The starting design is a nanobody that lies against a largely helical surface of its target, a Clp R domain-containing protein from Mycolicibacterium. All structures and outcomes here come from computation, not experiment.

Target: MAGDVSAHFSDDGRAAVAAATAAARDGSAAEVTSEHLLAGVLRHADQELRELLTPFGLTADTARRRCLPGRPGDPVVDAPAFSKRVKEILRLANLTARQDDGRIGCAGIFVALMLRRDSAVMAYLRDKAEVDRLTSAARALTQR

Starting nanobody: EVQLVESGGGLVQAGGSLRLSCVASGITFKNNLTAWYRQPPGNERDWVATIYGPKTASADSVKGRFTVSRDNAKNTLYLQMNSLEPEDTATYYCWDFKHDIWGQGTLVTVSS

Residues are numbered sequentially along each chain, not by an antibody scheme. The binder's Leu33, Trp47, Thr50, Trp95 and Phe97 cover a patch built around target Leu92, Leu95 and Leu115. Binder Asp46 and Asp100 form salt bridges with target Arg116 and Arg139, respectively. Each mutant is made from the best design so far, called the template.

## Positions 56 and 59

The first mutant has lysine in place of both Thr56, which grazes target Leu95, and Ala59, which grazes target Glu88 and Arg116. Would you keep it or drop it?

Result: Drop it; predicted binding suffers greatly. No reliable pose emerges. Added positive charge may suit this arginine-rich surface poorly, though neither mutation can be blamed alone.

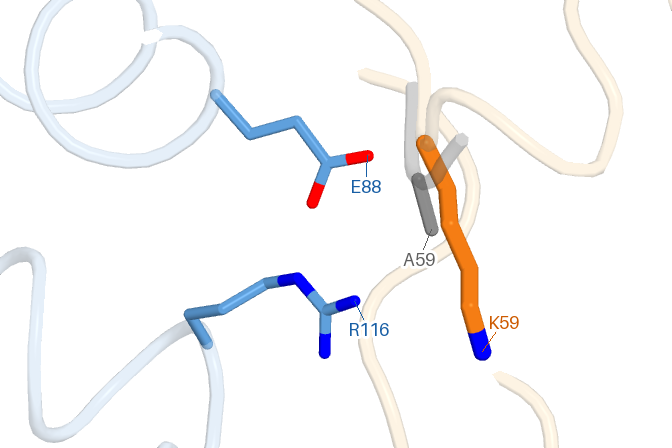
Lysine (orange) in place of Ala59 (gray), with target Glu88 and Arg116 in blue. Dashes in these pictures mark polar contacts in a single prediction; the text follows the consensus of the predictions, so the two can differ.

## Position 98

Binder Lys98 lightly contacts target Arg139. Is arginine in place of Lys98 something I'd regret ordering?

Result: Probably; predicted binding gets much worse. The nanobody cannot be placed with confidence. The charge is unchanged, and so faint a contact doesn't explain the loss.

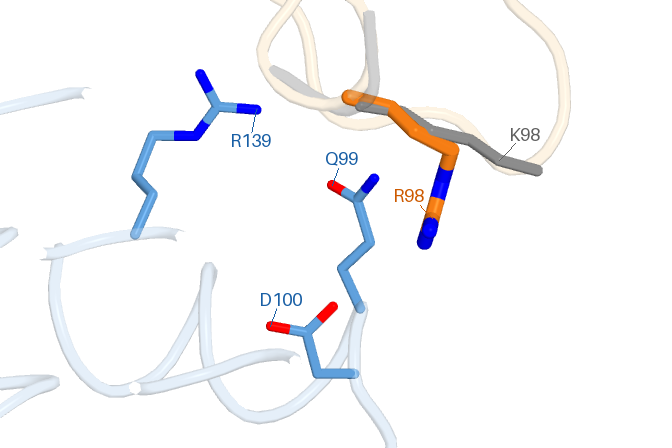
Arginine in place of Lys98, with target Gln99, Asp100 and Arg139.

## Positions 57 and 59

Binder Ala57 brushes target Arg91 and Leu95, while Ala59 skims target Glu88 and Arg116. What happens to binding with histidine in place of Ala57 and asparagine in place of Ala59?

Result: It is predicted to fall sharply. The model finds no convincing arrangement. Histidine's polar ring may fit badly here, but this pair doesn't separate the two effects.

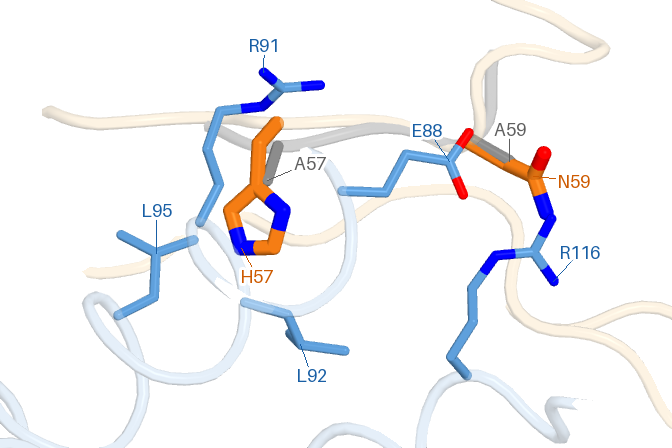
Histidine in place of Ala57 and asparagine in place of Ala59, laid onto the template's pose with target Glu88, Arg91, Leu95 and Arg116.

## Position 98 again

This mutant has glutamine in place of Lys98, at the fringe of target Arg139. Does it tighten or loosen the modelled complex?

Result: It loosens the modelled complex greatly, leaving the pose uncertain. Lost charge alone seems an unlikely cause, since arginine also fares badly on this template.

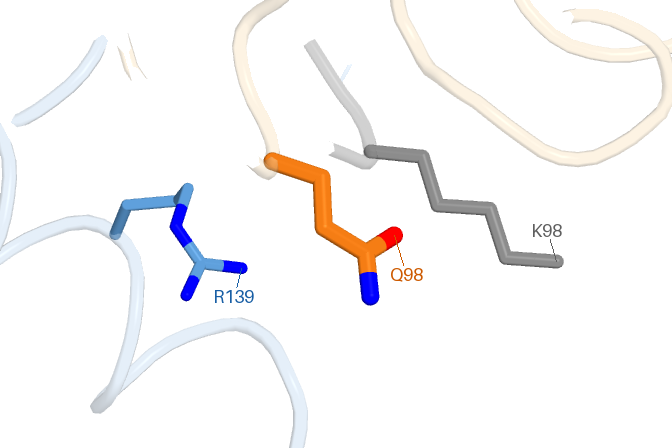
Glutamine in place of Lys98, with target Arg139.

## Position 52

In CDR2, Tyr52 rests against target Arg98 and Gln99. Which binds more strongly, the template or a mutant with leucine in place of Tyr52?

Result: The mutant is predicted to be stronger and becomes the template. Leucine meets the same residues, so the contacts don't explain the gain, though they suggest the ring and hydroxyl are dispensable.

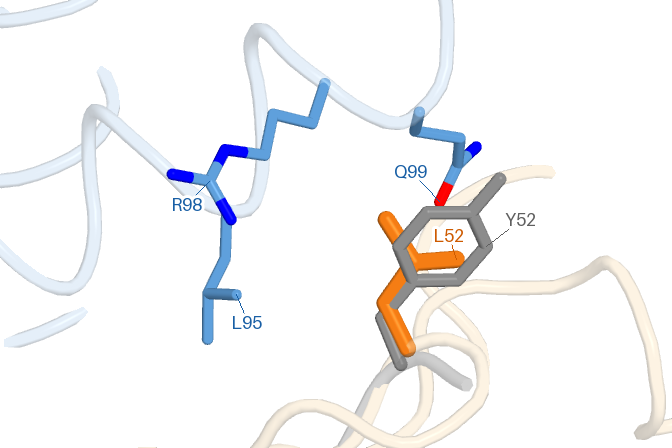
Leucine in place of Tyr52, with target Leu95, Arg98 and Gln99.

## Position 52 again

Binder Leu52 now lies against target Arg98 and Gln99. Does threonine in place of Leu52 bring stronger binding?

Result: No, predicted binding weakens drastically, and no dependable pose remains. Threonine may be too short to cover the surface that leucine and tyrosine both reach.

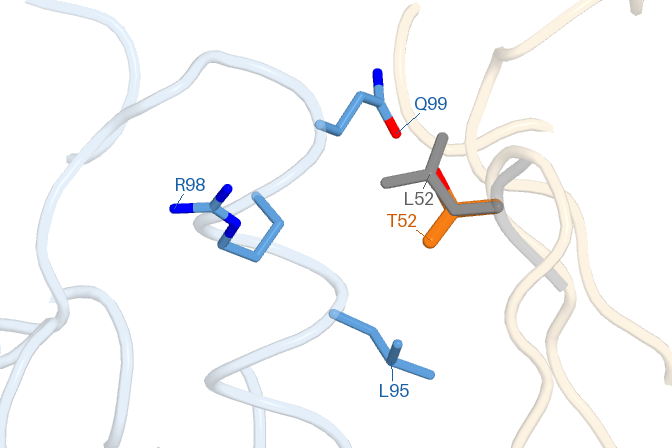
Threonine in place of Leu52, with target Leu95, Arg98 and Gln99.

## Position 95

In CDR3, Trp95 presses on target Leu115. Would you keep or drop phenylalanine in place of Trp95?

Result: Drop it; computed binding suffers badly. The model settles on no clear pose. An aromatic ring alone seems insufficient, perhaps because the fit depends on tryptophan's shape.

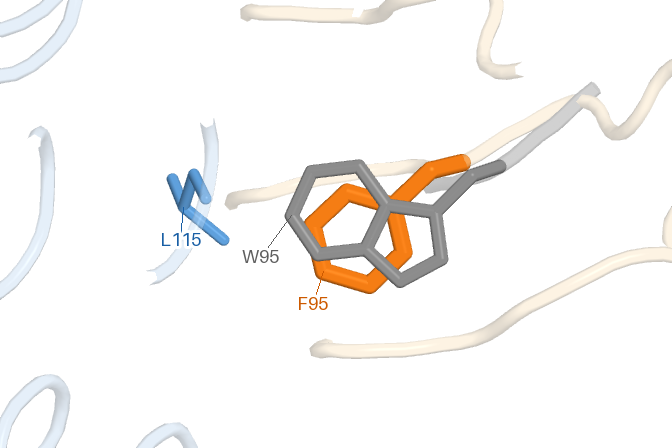
Phenylalanine in place of Trp95, with target Leu115.

## Positions 57 and 58

Binder Ala57 only just reaches target Arg91 and Leu95, and its neighbour Ser58 makes no lasting contact. Would I regret ordering valine in place of Ala57 with tyrosine in place of Ser58?

Result: No, predicted binding improves, and both mutations join the template. Val57 nestles against target Arg91 and Leu95, while Tyr58 grazes target Glu88. Fuller nonpolar packing plausibly helps, but the credit belongs to the pair.

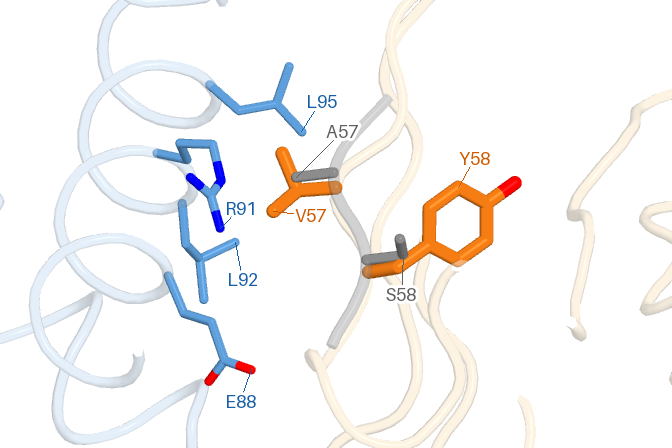
Valine in place of Ala57 and tyrosine in place of Ser58, with target Glu88, Arg91, Leu92 and Leu95.

## Position 59

Binder Ala59 still skims target Glu88 and Arg116. What happens to binding with asparagine in place of Ala59 as the only mutation?

Result: It is predicted to go up, and Asn59 is carried forward. The same faint contacts remain and offer no explanation. The earlier loss alongside His57 may therefore reflect the histidine or the older template.

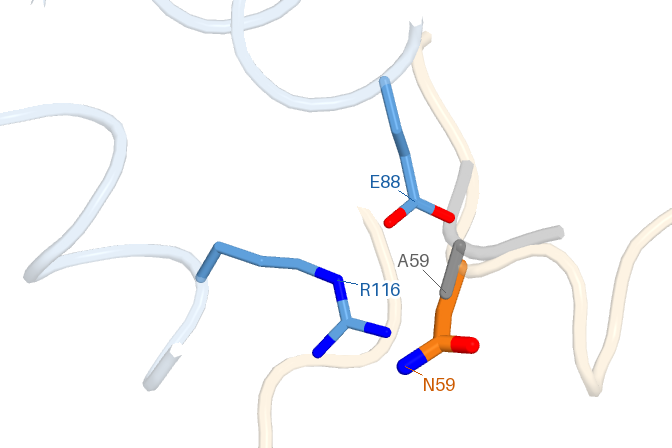
Asparagine in place of Ala59, with target Glu88 and Arg116.

## Position 95 again

Here serine goes in place of Trp95, whose rings lie on target Leu115. Does the modelled complex tighten or loosen?

Result: The modelled complex loosens. Serine makes no persistent contact, binder Tyr37 stops packing against target Leu115, and two backbone hydrogen bonds disappear. New contacts, including a salt bridge from binder Asp60 to target Arg91, apparently cannot compensate.

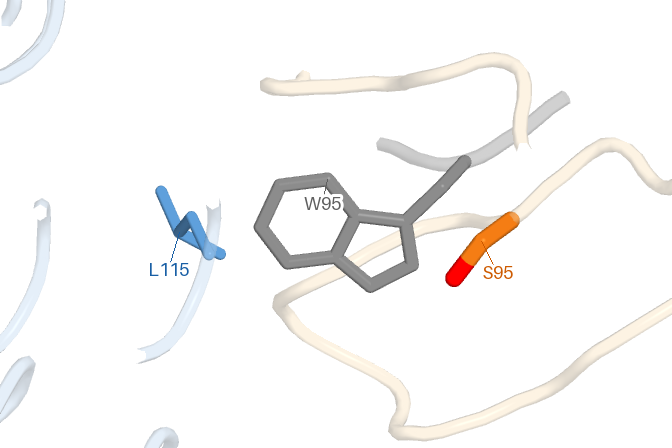
Serine in place of Trp95, with target Leu115.

## Position 33

In CDR1, Leu33 sits against target Thr96 and Gln99, with a backbone hydrogen bond to the latter. Which binds more strongly, the template or a mutant with phenylalanine in place of Leu33?

Result: The template, by a wide predicted margin. Phenylalanine keeps both neighbours and adds target Leu95 and Leu115, but loses the hydrogen bond. Its bulk may push the backbone out of position.

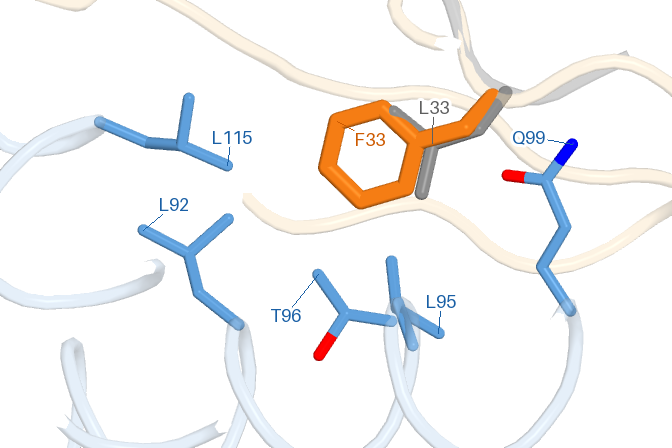
Phenylalanine in place of Leu33, with target Leu95, Thr96, Gln99 and Leu115.

## Position 97

Binder Phe97 touches target Thr96, Val111, Leu115 and Arg139, with a backbone hydrogen bond to that arginine. Does alanine in place of Phe97 bring stronger binding?

Result: No, predicted binding weakens. Alanine merely brushes target Ser136 and Arg139, and the hydrogen bond goes. A methyl group probably offers too little to replace the ring's contacts.

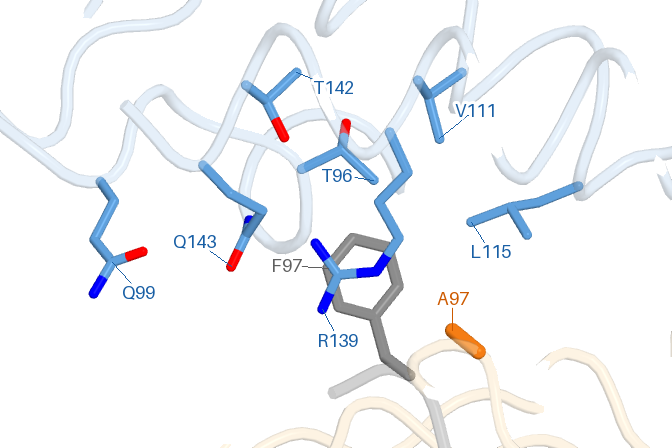
Alanine in place of Phe97, with target Thr96, Val111, Leu115 and Arg139.

## Position 33 again

Next comes threonine in place of Leu33, which leans on target Thr96 and Gln99. Would you keep it or drop it?

Result: Drop it; expected binding is far worse, with no trustworthy pose. Since smaller, polar threonine and larger phenylalanine both lose, the site may prefer a medium-sized nonpolar side chain.

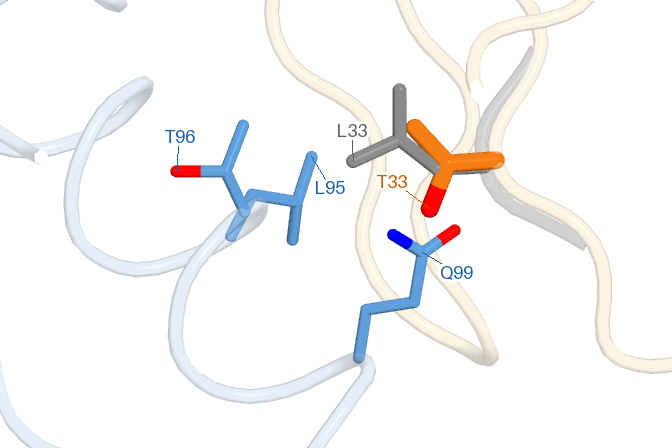
Threonine in place of Leu33, laid onto the template's pose with target Leu95, Thr96 and Gln99.

## Position 98 on the current template

Binder Lys98 now makes a backbone hydrogen bond to target Arg139. Would I regret ordering arginine in place of Lys98 here?

Result: Not really; predicted binding is about the same, and the template keeps lysine. Arginine retains the bond, meets target Gln99 and forms a salt bridge with target Asp100, without clear benefit. Its earlier heavy loss suggests that the surrounding sequence matters.

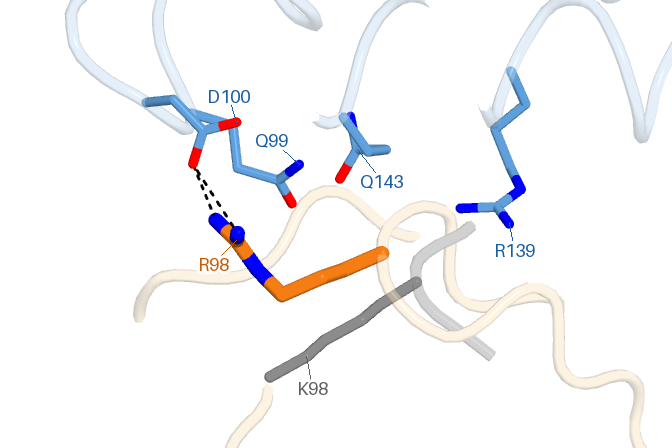
Arginine in place of Lys98, with target Gln99, Asp100, Arg139 and Gln143.

## Position 97 again

This mutant has glutamine in place of Phe97, which spans target Thr96, Val111, Leu115 and Arg139. What happens to binding?

Result: It is predicted to go up, and the mutation is kept. Glutamine lies against target Arg139 and hydrogen-bonds to it, while binder Leu33 trades target Thr96 and its bond to Gln99 for Leu115 and Arg139. Unlike alanine, glutamine may have the reach and polarity to partner the arginine.

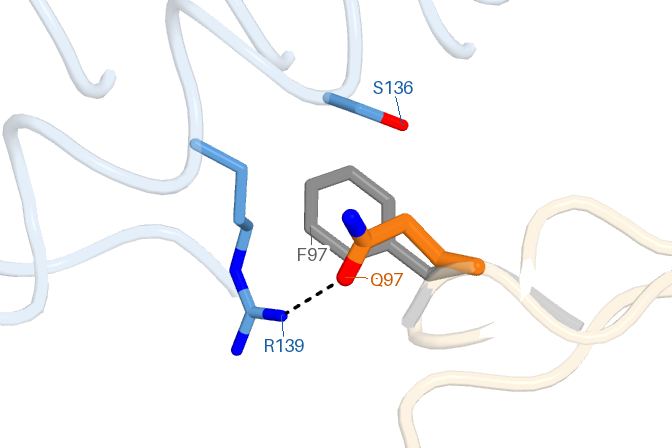
Glutamine in place of Phe97, with the old binder laid onto the new pose beside target Ser136 and Arg139.

## The resulting design

The best design has leucine in place of Tyr52, valine in place of Ala57, tyrosine in place of Ser58, asparagine in place of Ala59 and glutamine in place of Phe97. Its interface is confidently modelled, and its predicted binding is far better than at the start.

Sequence: EVQLVESGGGLVQAGGSLRLSCVASGITFKNNLTAWYRQPPGNERDWVATILGPKTVYNDSVKGRFTVSRDNAKNTLYLQMNSLEPEDTATYYCWDQKHDIWGQGTLVTVSS

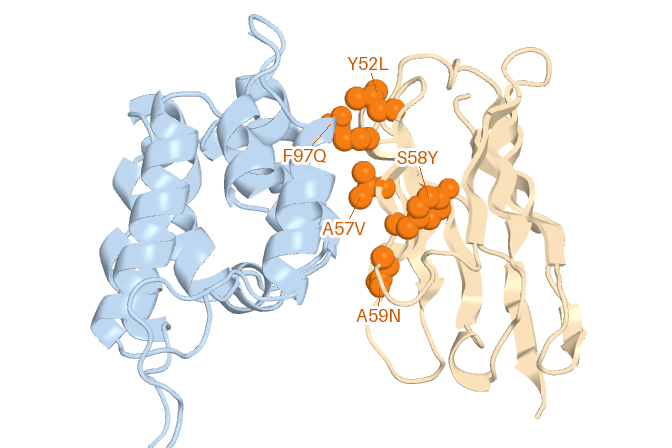
The final complex, with the target pale blue, the binder pale orange and mutated side chains as orange spheres.

## What this target wants

The predictions favor nonpolar cover for target Leu92, Leu95 and Leu115, supplied by the binder's tryptophans at 47 and 95, leucines at 33 and 52, and valine at 57, introduced together with Tyr58. Around that patch they favor polar partners: binder Asp46 for target Arg116, binder Asp60 for target Arg91, and binder Gln97 for target Arg139. Asparagine is also preferred at binder position 59, for unclear reasons.

In the binder, the predictions argue against shrinking Trp95, threonine at 33 or 52, phenylalanine at 33, alanine at 97, and paired lysines at 56 and 59. Neither replacement for Lys98 helps. Fit appears to matter more than a longer list of contacts.